Mutational analysis of a nanobody designed against a TfoX/Sxy family protein

The target is a bacterial TfoX/Sxy family protein: MNDLLAGLPALTHRRMFGAYGLYSAGRFFAIIDDGTLYLKADEALKEEFKEAGSIVFSYPMKDGEVATLNYWSLPEEALEDHELAKVWALKSIAIANPPKKR

The starting nanobody, numbered sequentially like the target, is: QVQLVESGGGVVQPGRSLRLSCAASGSVSEIDIIGWYRQAPGKQRELVASILIWDDSINYADSVKGRFTISRDNSKNTMYLQMNSLKPEDTAVYYCYAVIPSPSGRPSEGAYNYWGQGTQVTVSS

The two are predicted to dock like this:
């Protein structure tokens, strides 16, 4: 994962319960859960992810319900292509919320 | 284990406003998602609005965009739903809702959902 996203500005991470979140210059733009990278989307970007075959992040619930978030798996073609992975990541960074005050 | 308590429901005329509140207590620091669902008679429960705690992003159902606003006050562990320009189709029981990942696993391995008892909103002339 670090190699795939190398070169993003000020890349950092935060450990989350069972997973971790990724920041670029304080902007939360991605999560890694069970080895899969999911990138933040907005209404327009999610359509690009869908066309690329990405899967939306979801919480499987104990009662059989599923909750989804607007985070989409890195397209499979980008898993072996550092430059394409950066293109997708930068799109998500661009729509991410600004950094919170400390 | 969180407890969610809704308030603010009632009967109003079309075009009017209501503000719902949801007070959260217990393990509130573990919440990943908090929000509102609603269920009209004979319909499936549907998402109205939610906040992802990770990045403070907000999601609205298309049917309420521009009319409803979700917000929270962390100092009071309270979430709000401001409902403007109410329509008869907004009539439903509104539930406060929270998602907490299971203690032993990652979010993708399972999560717990917690619900309030619900508050009735009725929009009729």
């Amino acid at each position: 994962m670090n190699d795939l996203l190398a070169g993003l500005p000020a890349l950092t991470h935060r450990r989350m319960f069972g997973a971790y979140g990724l920041y670029s210059a304080g902007r939360f733009f991605a999560i890694i859960d069970d080895g899969t990278l999911y990138l933040k989307a907005d209404e327009a970007l999610k359509e690009e992810f869908k066309e690329a075959g990405s899967i939306v992040f979801s919480y499987p619930m104990k009662d059989g319900e599923v909750a989804t978030l607007n985070y989409w798996s890195l397209p499979e073609e980008a898993l072996e292509d550092h430059e394409l992975a950066k293109v997708w990541a930068l799109k998500s960074i661009a729509i991410a919320n600004p950094p919170k005050k400390r | 284990q969180v407890q969610l308590v809704e308030s603010g429901g009632g009967v109003v005329q079309p075009g009017r406003s209501l503000r719902l509140s949801c007070a959260a207590s217990g393990s509130v620091s573990e919440i990943d998602i908090i929000g509102w669902y609603r269920q009209a008679p004979g319909k499936q429960r549907e998402l109205v609005a939610s906040i992802l705690i990770w990045d403070d992003s907000i999601n609205y159902a298309d049917s309420v965009k521009g009319r409803f606003t979700i917000s929270r006050d962390n100092s009071k562990n309270t979430m709000y739903l401001q409902m403007n320009s109410l329509k008869p189709e907004d009539t439903a029981v509104y539930y406060c809702y929270a998602v907490i990942p299971s203690p032993s696993g990652r979010p993708s391995e399972g999560a717990y959902n917690y619900w309030g008892q619900g508050t009735q909103v009725t929009v009729s002339s």

All structures and effects on binding described here are computed rather than measured.

Round 1 mutates the binder's Glu30 to Tyr in CDR1, where the glutamate makes no steady contact with the target. Computed binding is essentially unchanged, and the starting design remains the baseline. The tyrosine reaches target Phe17, but this aromatic contact apparently adds little.

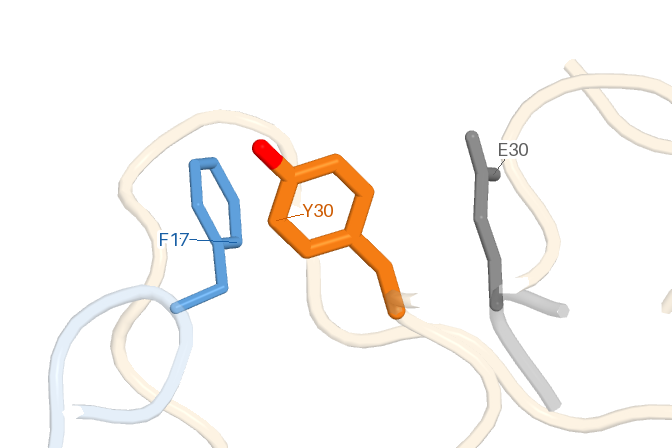
Glu30 to Tyr beside target Phe17, with the old side chain gray, the new one orange and target residues blue. Each close-up shows one of several predicted models, with close polar atoms joined by dashes; only those that persist from model to model count as bonds in the text.

Round 2 combines Tyr97 to Trp and Gly105 to Arg in CDR3. Tyr97 has no lasting target contact, and Gly105 only grazes target Phe17 and Gly18. The variant scores level with the baseline and is not kept. The tryptophan brushes target Met61 and the arginine lies against Phe17 and Gly18, with no net benefit.

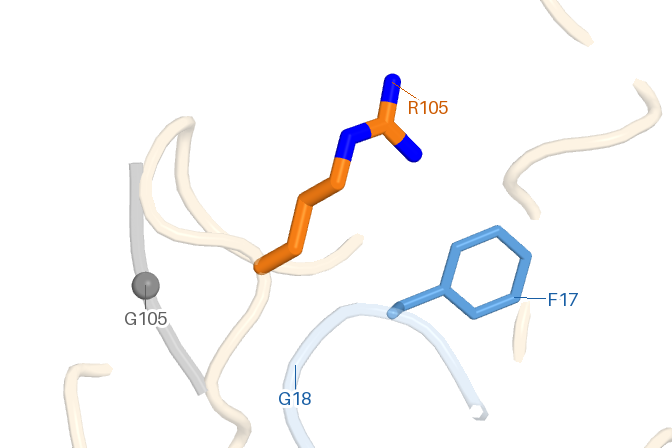
Gly105 to Arg, with target Phe17 and Gly18.

Round 3 changes Leu52 to Phe in CDR2, where the leucine rests against target Leu69 and Tyr71. Computed binding goes up, and the variant becomes the baseline. The ring keeps those contacts and extends to target Met16, Phe28 and Ile31. It probably fills this hydrophobic patch more completely, although the binder's Trp54 gives up contact with target Ile31, Phe57 and Tyr59.

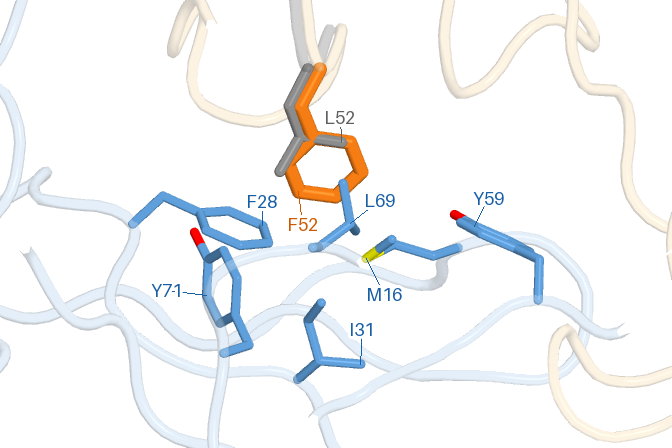
Leu52 to Phe among target Met16, Phe28, Ile31, Tyr59, Leu69 and Tyr71.

In round 4, Pro107 to Lys replaces a CDR3 residue touching target Ala19, Asp33, Phe57 and Tyr59. The result is neither a better nor a poorer predicted binder, so proline stays. The lysine forms a salt bridge with target Asp33 and touches Pro60, but the binder's Ser108 loses its hydrogen bonds to Asp33. Gain and loss may cancel.

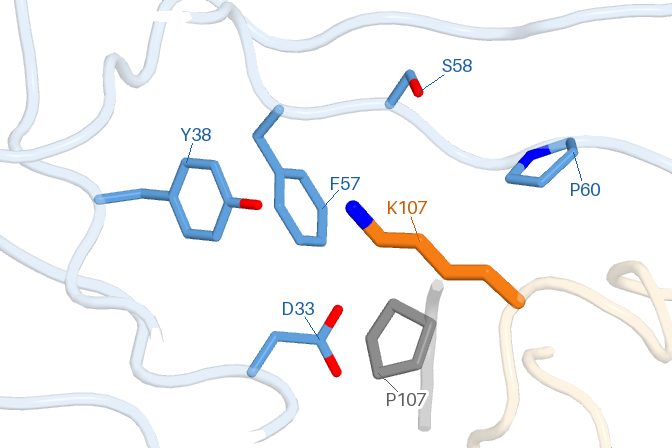
Pro107 to Lys near target Asp33, Phe57 and Pro60, with the old binder laid onto the new pose.

Round 5 mutates Phe52 to Val, removing the ring from the patch around target Phe28, Ile31 and Leu69. The variant scores far below the baseline and is discarded. It cannot be placed reliably on the target, plausibly because valine is too short to reach a surface that leucine and phenylalanine both touch.

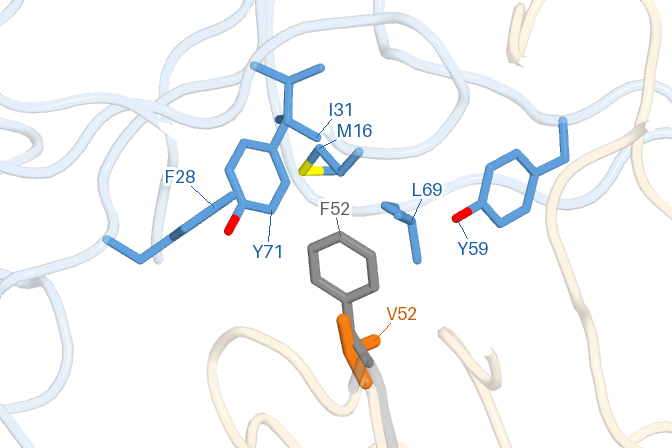
Phe52 to Val, with target Met16, Phe28, Ile31, Leu69 and Tyr71.

Round 6 tests Asp55 to Ile in CDR2. The aspartate touches target Phe28, forms a salt bridge with Lys40, and hydrogen bonds to Tyr71 and, through the backbone, to Asn97. Computed binding goes down sharply, and aspartate is retained. No dependable complex emerges. A likely cause is that a hydrocarbon side chain can partner neither the lysine's charge nor the tyrosine's hydroxyl.

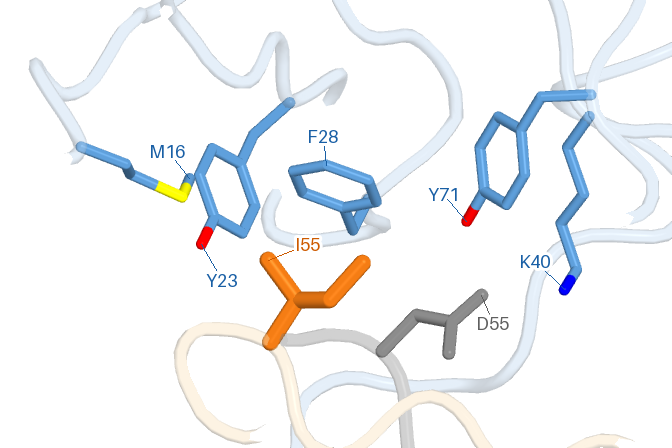
Asp55 to Ile, with target Phe28, Lys40 and Tyr71.

Round 7 pairs Asp32 to Phe in CDR1 with Arg106 to Tyr in CDR3. Asp32 touches and hydrogen bonds to target Tyr59, while Arg106 lies along target Gly18 and forms a salt bridge with Asp34. The pair scores above the baseline and replaces it. Phe32 rests against target Tyr59, Tyr106 covers target Gly18, Asp33 and Asp34, and the binder's Trp54 gains target Phe17, Ala19 and Ile31. Aromatic packing may outweigh the lost polar bonds, but neither mutation can be credited alone.

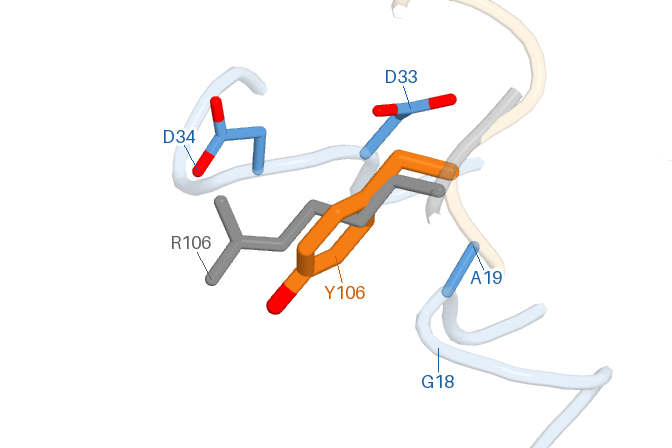
Arg106 to Tyr, with target Gly18, Ala19, Asp33 and Asp34.

Round 8 reverses a charge in CDR2 with Asp56 to Arg, at a residue that forms a salt bridge with target Lys100. The variant is a better predicted binder and is carried forward. The arginine lies alongside Lys100 and hydrogen bonds to the backbone of target Pro98. Its length and ability to donate hydrogen bonds seem worth more than the salt bridge, which may be weak if exposed to solvent.

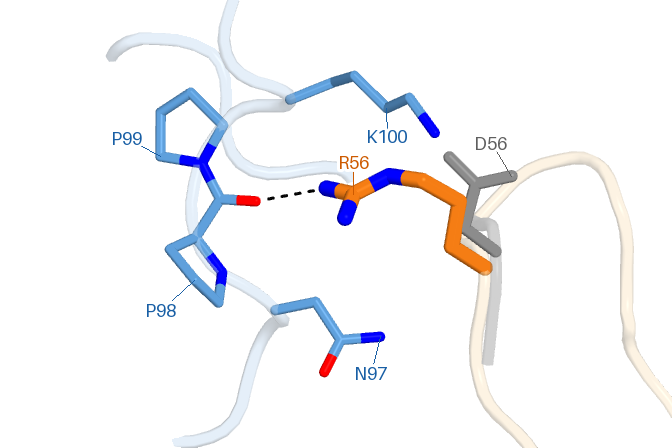
Asp56 to Arg beside target Asn97, Pro98, Pro99 and Lys100.

Round 9 introduces Ile33 to Val in CDR1 and Glu109 to Leu in CDR3. Ile33 contacts target Tyr59 and Leu69, and Glu109 sits near the like charge of target Asp34. Computed binding goes up, and both mutations join the baseline. The valine only skims the isoleucine's partners, while the leucine settles against Asp34. Relief of charge repulsion is a plausible explanation, though the two effects are not separated.

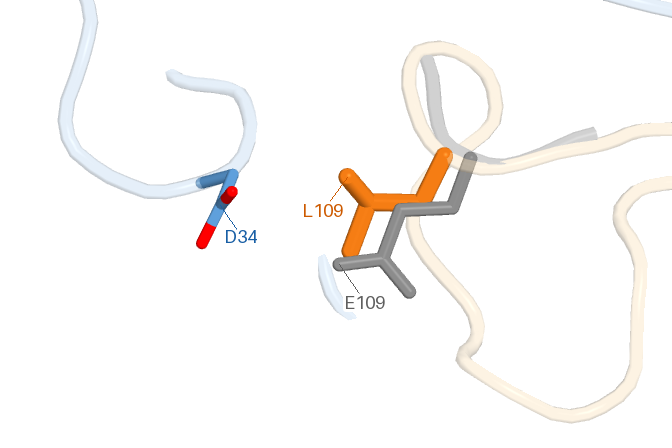
Glu109 to Leu next to target Asp34.

Round 10 combines Glu30 to Leu with Asp55 to Ser. Glu30 now touches target Phe17, and Asp55 still bonds to target Lys40, Tyr71 and Asn97. This is a much poorer predicted binder, and neither mutation is kept. Leu30 preserves the Phe17 contact, whereas Ser55 keeps the backbone bond but loses Lys40 and Tyr71. The binder's Ser57 picks up a hydrogen bond to Lys40, seemingly a poor substitute. Given round 6, the missing carboxylate is the likelier cause.

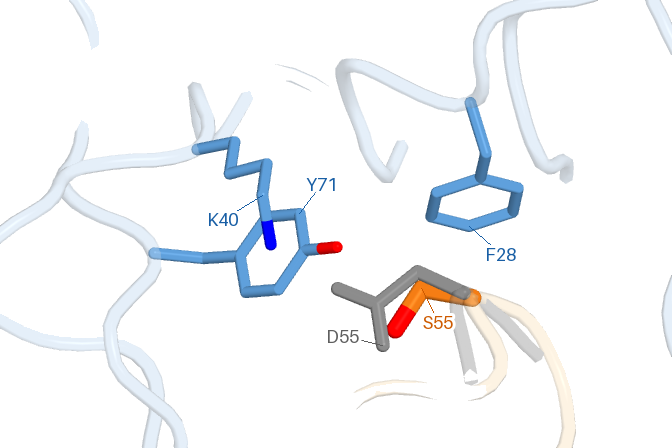
Asp55 to Ser, with target Phe28, Lys40 and Tyr71.

In round 11, Trp54 to Pro removes a CDR2 ring that spans target Met16, Phe17, Phe28 and Ile31. The variant scores below the baseline, which stands. Proline reaches only Met16 and Phe28, and in CDR3 the binder's Ala111 loses its backbone hydrogen bonds to target Pro60 and Lys62. The large indole probably both covers the hydrophobic surface and helps set the binder's position.

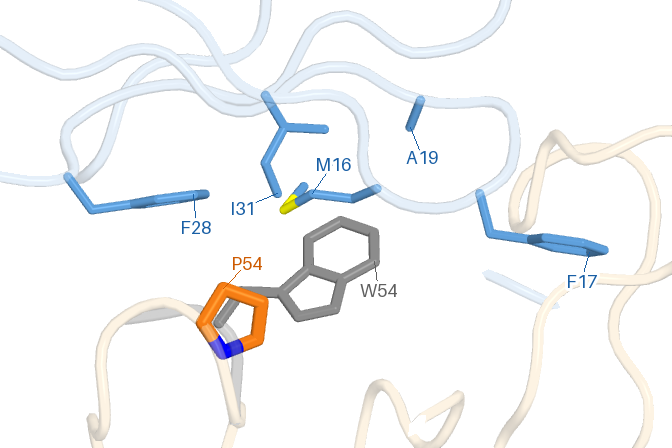
Trp54 to Pro among target Met16, Phe17, Ala19, Phe28 and Ile31.

Round 12 mutates Tyr106 to His, where the tyrosine lies over target Gly18, Ala19, Asp33 and Asp34. Computed binding goes up, giving a new baseline. Histidine stays against Gly18 and Asp33 and adds a hydrogen bond to Asp33, while the binder's Ser108 gains contact with target Phe57. A compact ring that can donate a hydrogen bond appears well suited to this acidic spot.

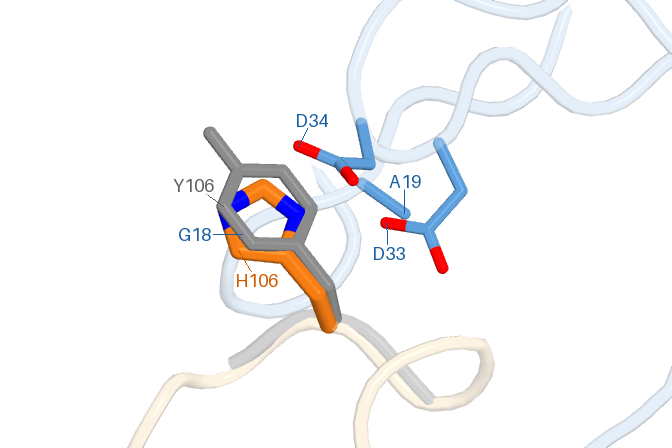
Tyr106 to His, with target Gly18, Ala19, Asp33 and Asp34.

Round 13 changes Pro107 to Glu, at a proline now resting on target Phe57. The variant scores far below the baseline and is dropped. The glutamate makes a backbone hydrogen bond with target Asp34, but the binder's Gly105 loses its bond to target Gly18, and Trp54 loses target Phe17 and Ala19. Since lysine was tolerated earlier, negative charge near the target's aspartates is a likelier problem than the loss of proline itself.

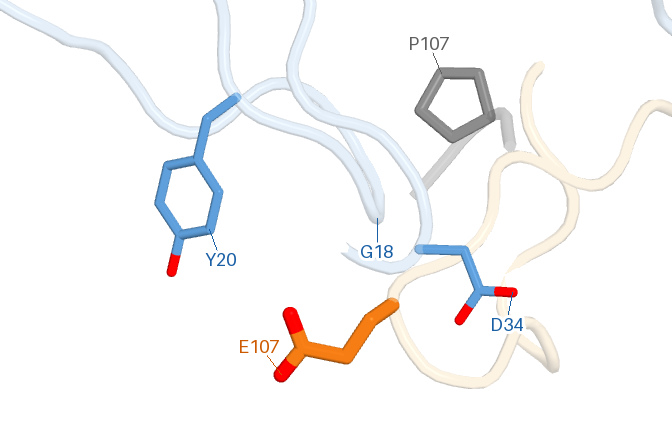
Pro107 to Glu near target Gly18, Tyr20 and Asp34, with the old binder laid onto the new pose.

Round 14 makes Phe52 to Tyr together with Leu109 to Pro. Phe52 contacts target Ile31, Leu69 and Tyr71, and Leu109 contacts target Asp34. Computed binding goes down steeply, leaving the baseline in place. Tyr52 retains only Leu69, Pro109 just reaches target Pro60, and the binder's Gly105 and His106 lose their hold on target Gly18. The hydroxyl may fit the hydrophobic patch badly, the proline may distort CDR3, or both.

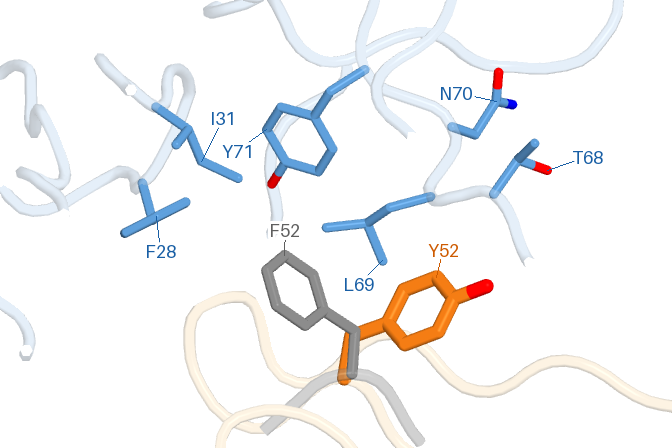
Phe52 to Tyr, with target Phe28, Ile31, Leu69 and Tyr71.

Round 15 mutates Asp55 to Pro, at the residue linking CDR2 to target Lys40, Tyr71 and Asn97. A far poorer predicted binder results, and it is set aside. Its position on the target is uncertain. Proline lacks the carboxylate, as isoleucine and serine do, and may also strain the loop.

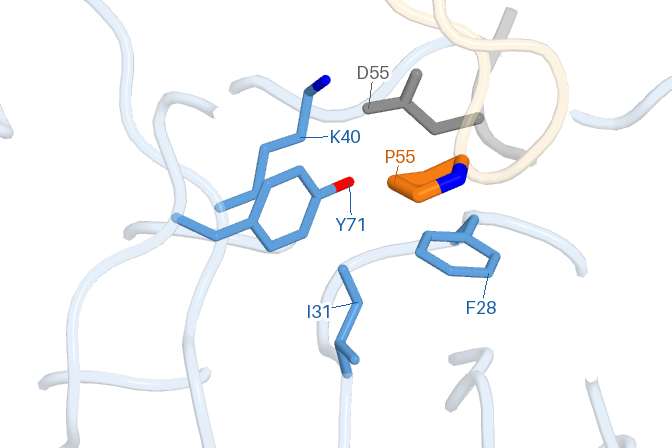
Asp55 to Pro near target Phe28, Lys40 and Tyr71, with the variant laid onto the earlier design's pose.

Round 16 couples Arg56 to Ile with Gly110 to Ala in CDR3. Arg56 bonds to the backbone of target Pro98 and touches Lys100, while Gly110 grazes target Pro60. The pair scores far below the baseline and is not adopted. Ile56 keeps Lys100 but loses the hydrogen bond. Ala110 still grazes Pro60, but the binder's Ala111 loses its contact with target Tyr59 and its backbone bond to Pro60. Either mutation could be responsible.

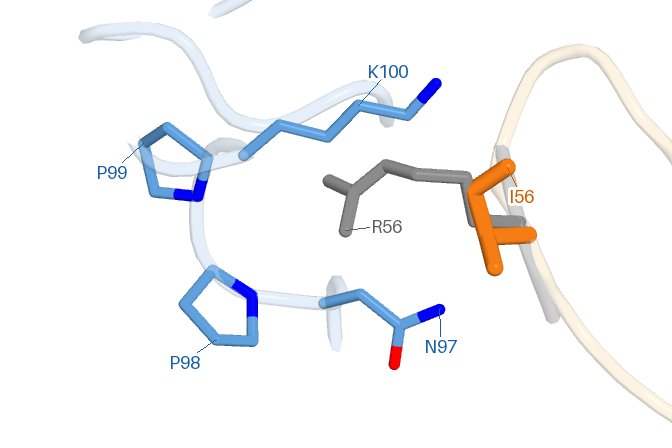
Arg56 to Ile beside target Asn97, Pro98, Pro99 and Lys100.

Round 17 applies Phe52 to Leu and Asp55 to Met, altering the residue against target Ile31 and Leu69 and the one bonded to target Lys40 and Tyr71. Computed binding goes down by a wide margin, and both are rejected. The complex cannot be modelled with confidence. Leucine served at position 52 in the starting design, so losing the aspartate probably matters more.

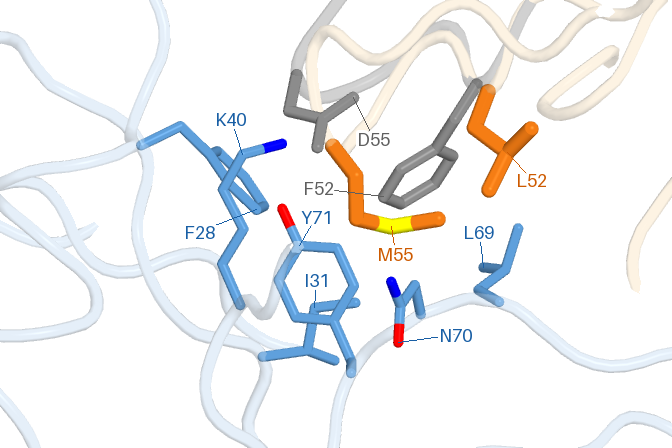
Phe52 to Leu and Asp55 to Met near target Ile31, Lys40, Leu69 and Tyr71, with the variant laid onto the earlier design's pose.

Round 18 combines Val33 to Asn with Leu109 to Lys. Val33 lightly contacts target Tyr59 and Leu69, and Leu109 leans on target Asp34. The variant is a poorer predicted binder, so the baseline holds. Asn33 hydrogen bonds to Tyr59 and Lys109 forms a salt bridge with Asp34, while the binder's Ser108 loses target Phe57. These largely favorable contacts do not explain the decline.

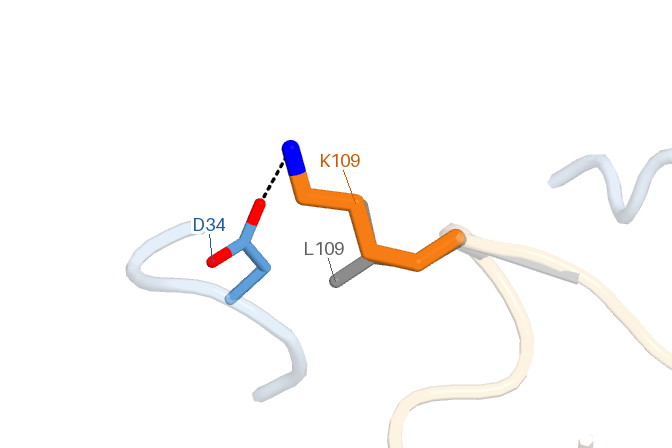
Leu109 to Lys next to target Asp34.

Round 19 changes Gly105 to Ile, where the glycine shares a backbone hydrogen bond with target Gly18. The variant scores far below the baseline and is not retained. That bond disappears, and the binder's Trp54, Leu109 and Ala111 lose target Ile31, Asp34 and Tyr59, respectively. Arginine was tolerated in round 2, before the bond had formed, so the difficulty may lie in isoleucine's branching or in the loop's closer fit.

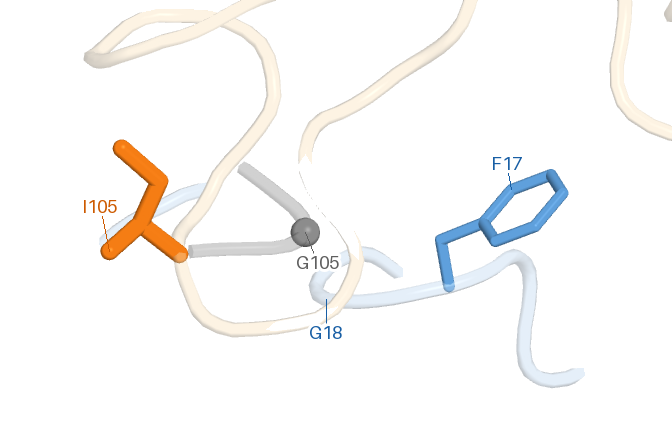
Gly105 to Ile, with target Phe17 and Gly18.

The best design is therefore that of round 12, a far better predicted binder than the starting nanobody, with a confidently modelled interface. It carries Asp32 to Phe, Ile33 to Val, Leu52 to Phe, Asp56 to Arg, Arg106 to His and Glu109 to Leu.

Its sequence is: QVQLVESGGGVVQPGRSLRLSCAASGSVSEIFVIGWYRQAPGKQRELVASIFIWDRSINYADSVKGRFTISRDNSKNTMYLQMNSLKPEDTAVYYCYAVIPSPSGHPSLGAYNYWGQGTQVTVSS

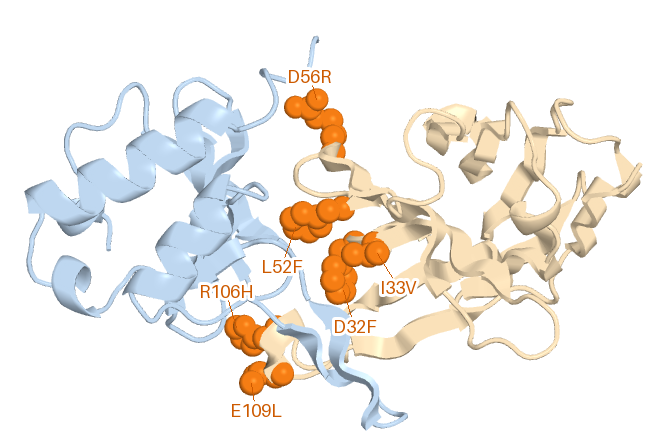
The final complex, with the target pale blue, the binder pale orange and side chains that differ from the start as orange spheres.

For this target, the predictions favor a CDR2 that sets large hydrophobic rings, Phe52 and Trp54, against the surface formed by target Met16, Phe17, Phe28, Ile31, Leu69 and Tyr71. Beside them they favor aspartate at binder position 55, paired with target Lys40 and Tyr71, and arginine at 56, reaching the backbone of target Pro98. In CDR3 they favor glycine at 105 against target Gly18, hydrogen bonds from His106 and Ser108 to target Asp33, and backbone pairing of Ala111 with target Pro60 and Lys62. The binder's Phe32, Val33 and Leu109 are supported only as members of paired mutations.

The predictions argue against shrinking binder residue 52 or 54, giving up the carboxylate at 55, placing a branched side chain at 105, or bringing negative charge close to target Asp33 and Asp34. A new salt bridge alone does not ensure a computed gain, and additions seem most useful when they leave the existing packing and hydrogen bonds largely intact.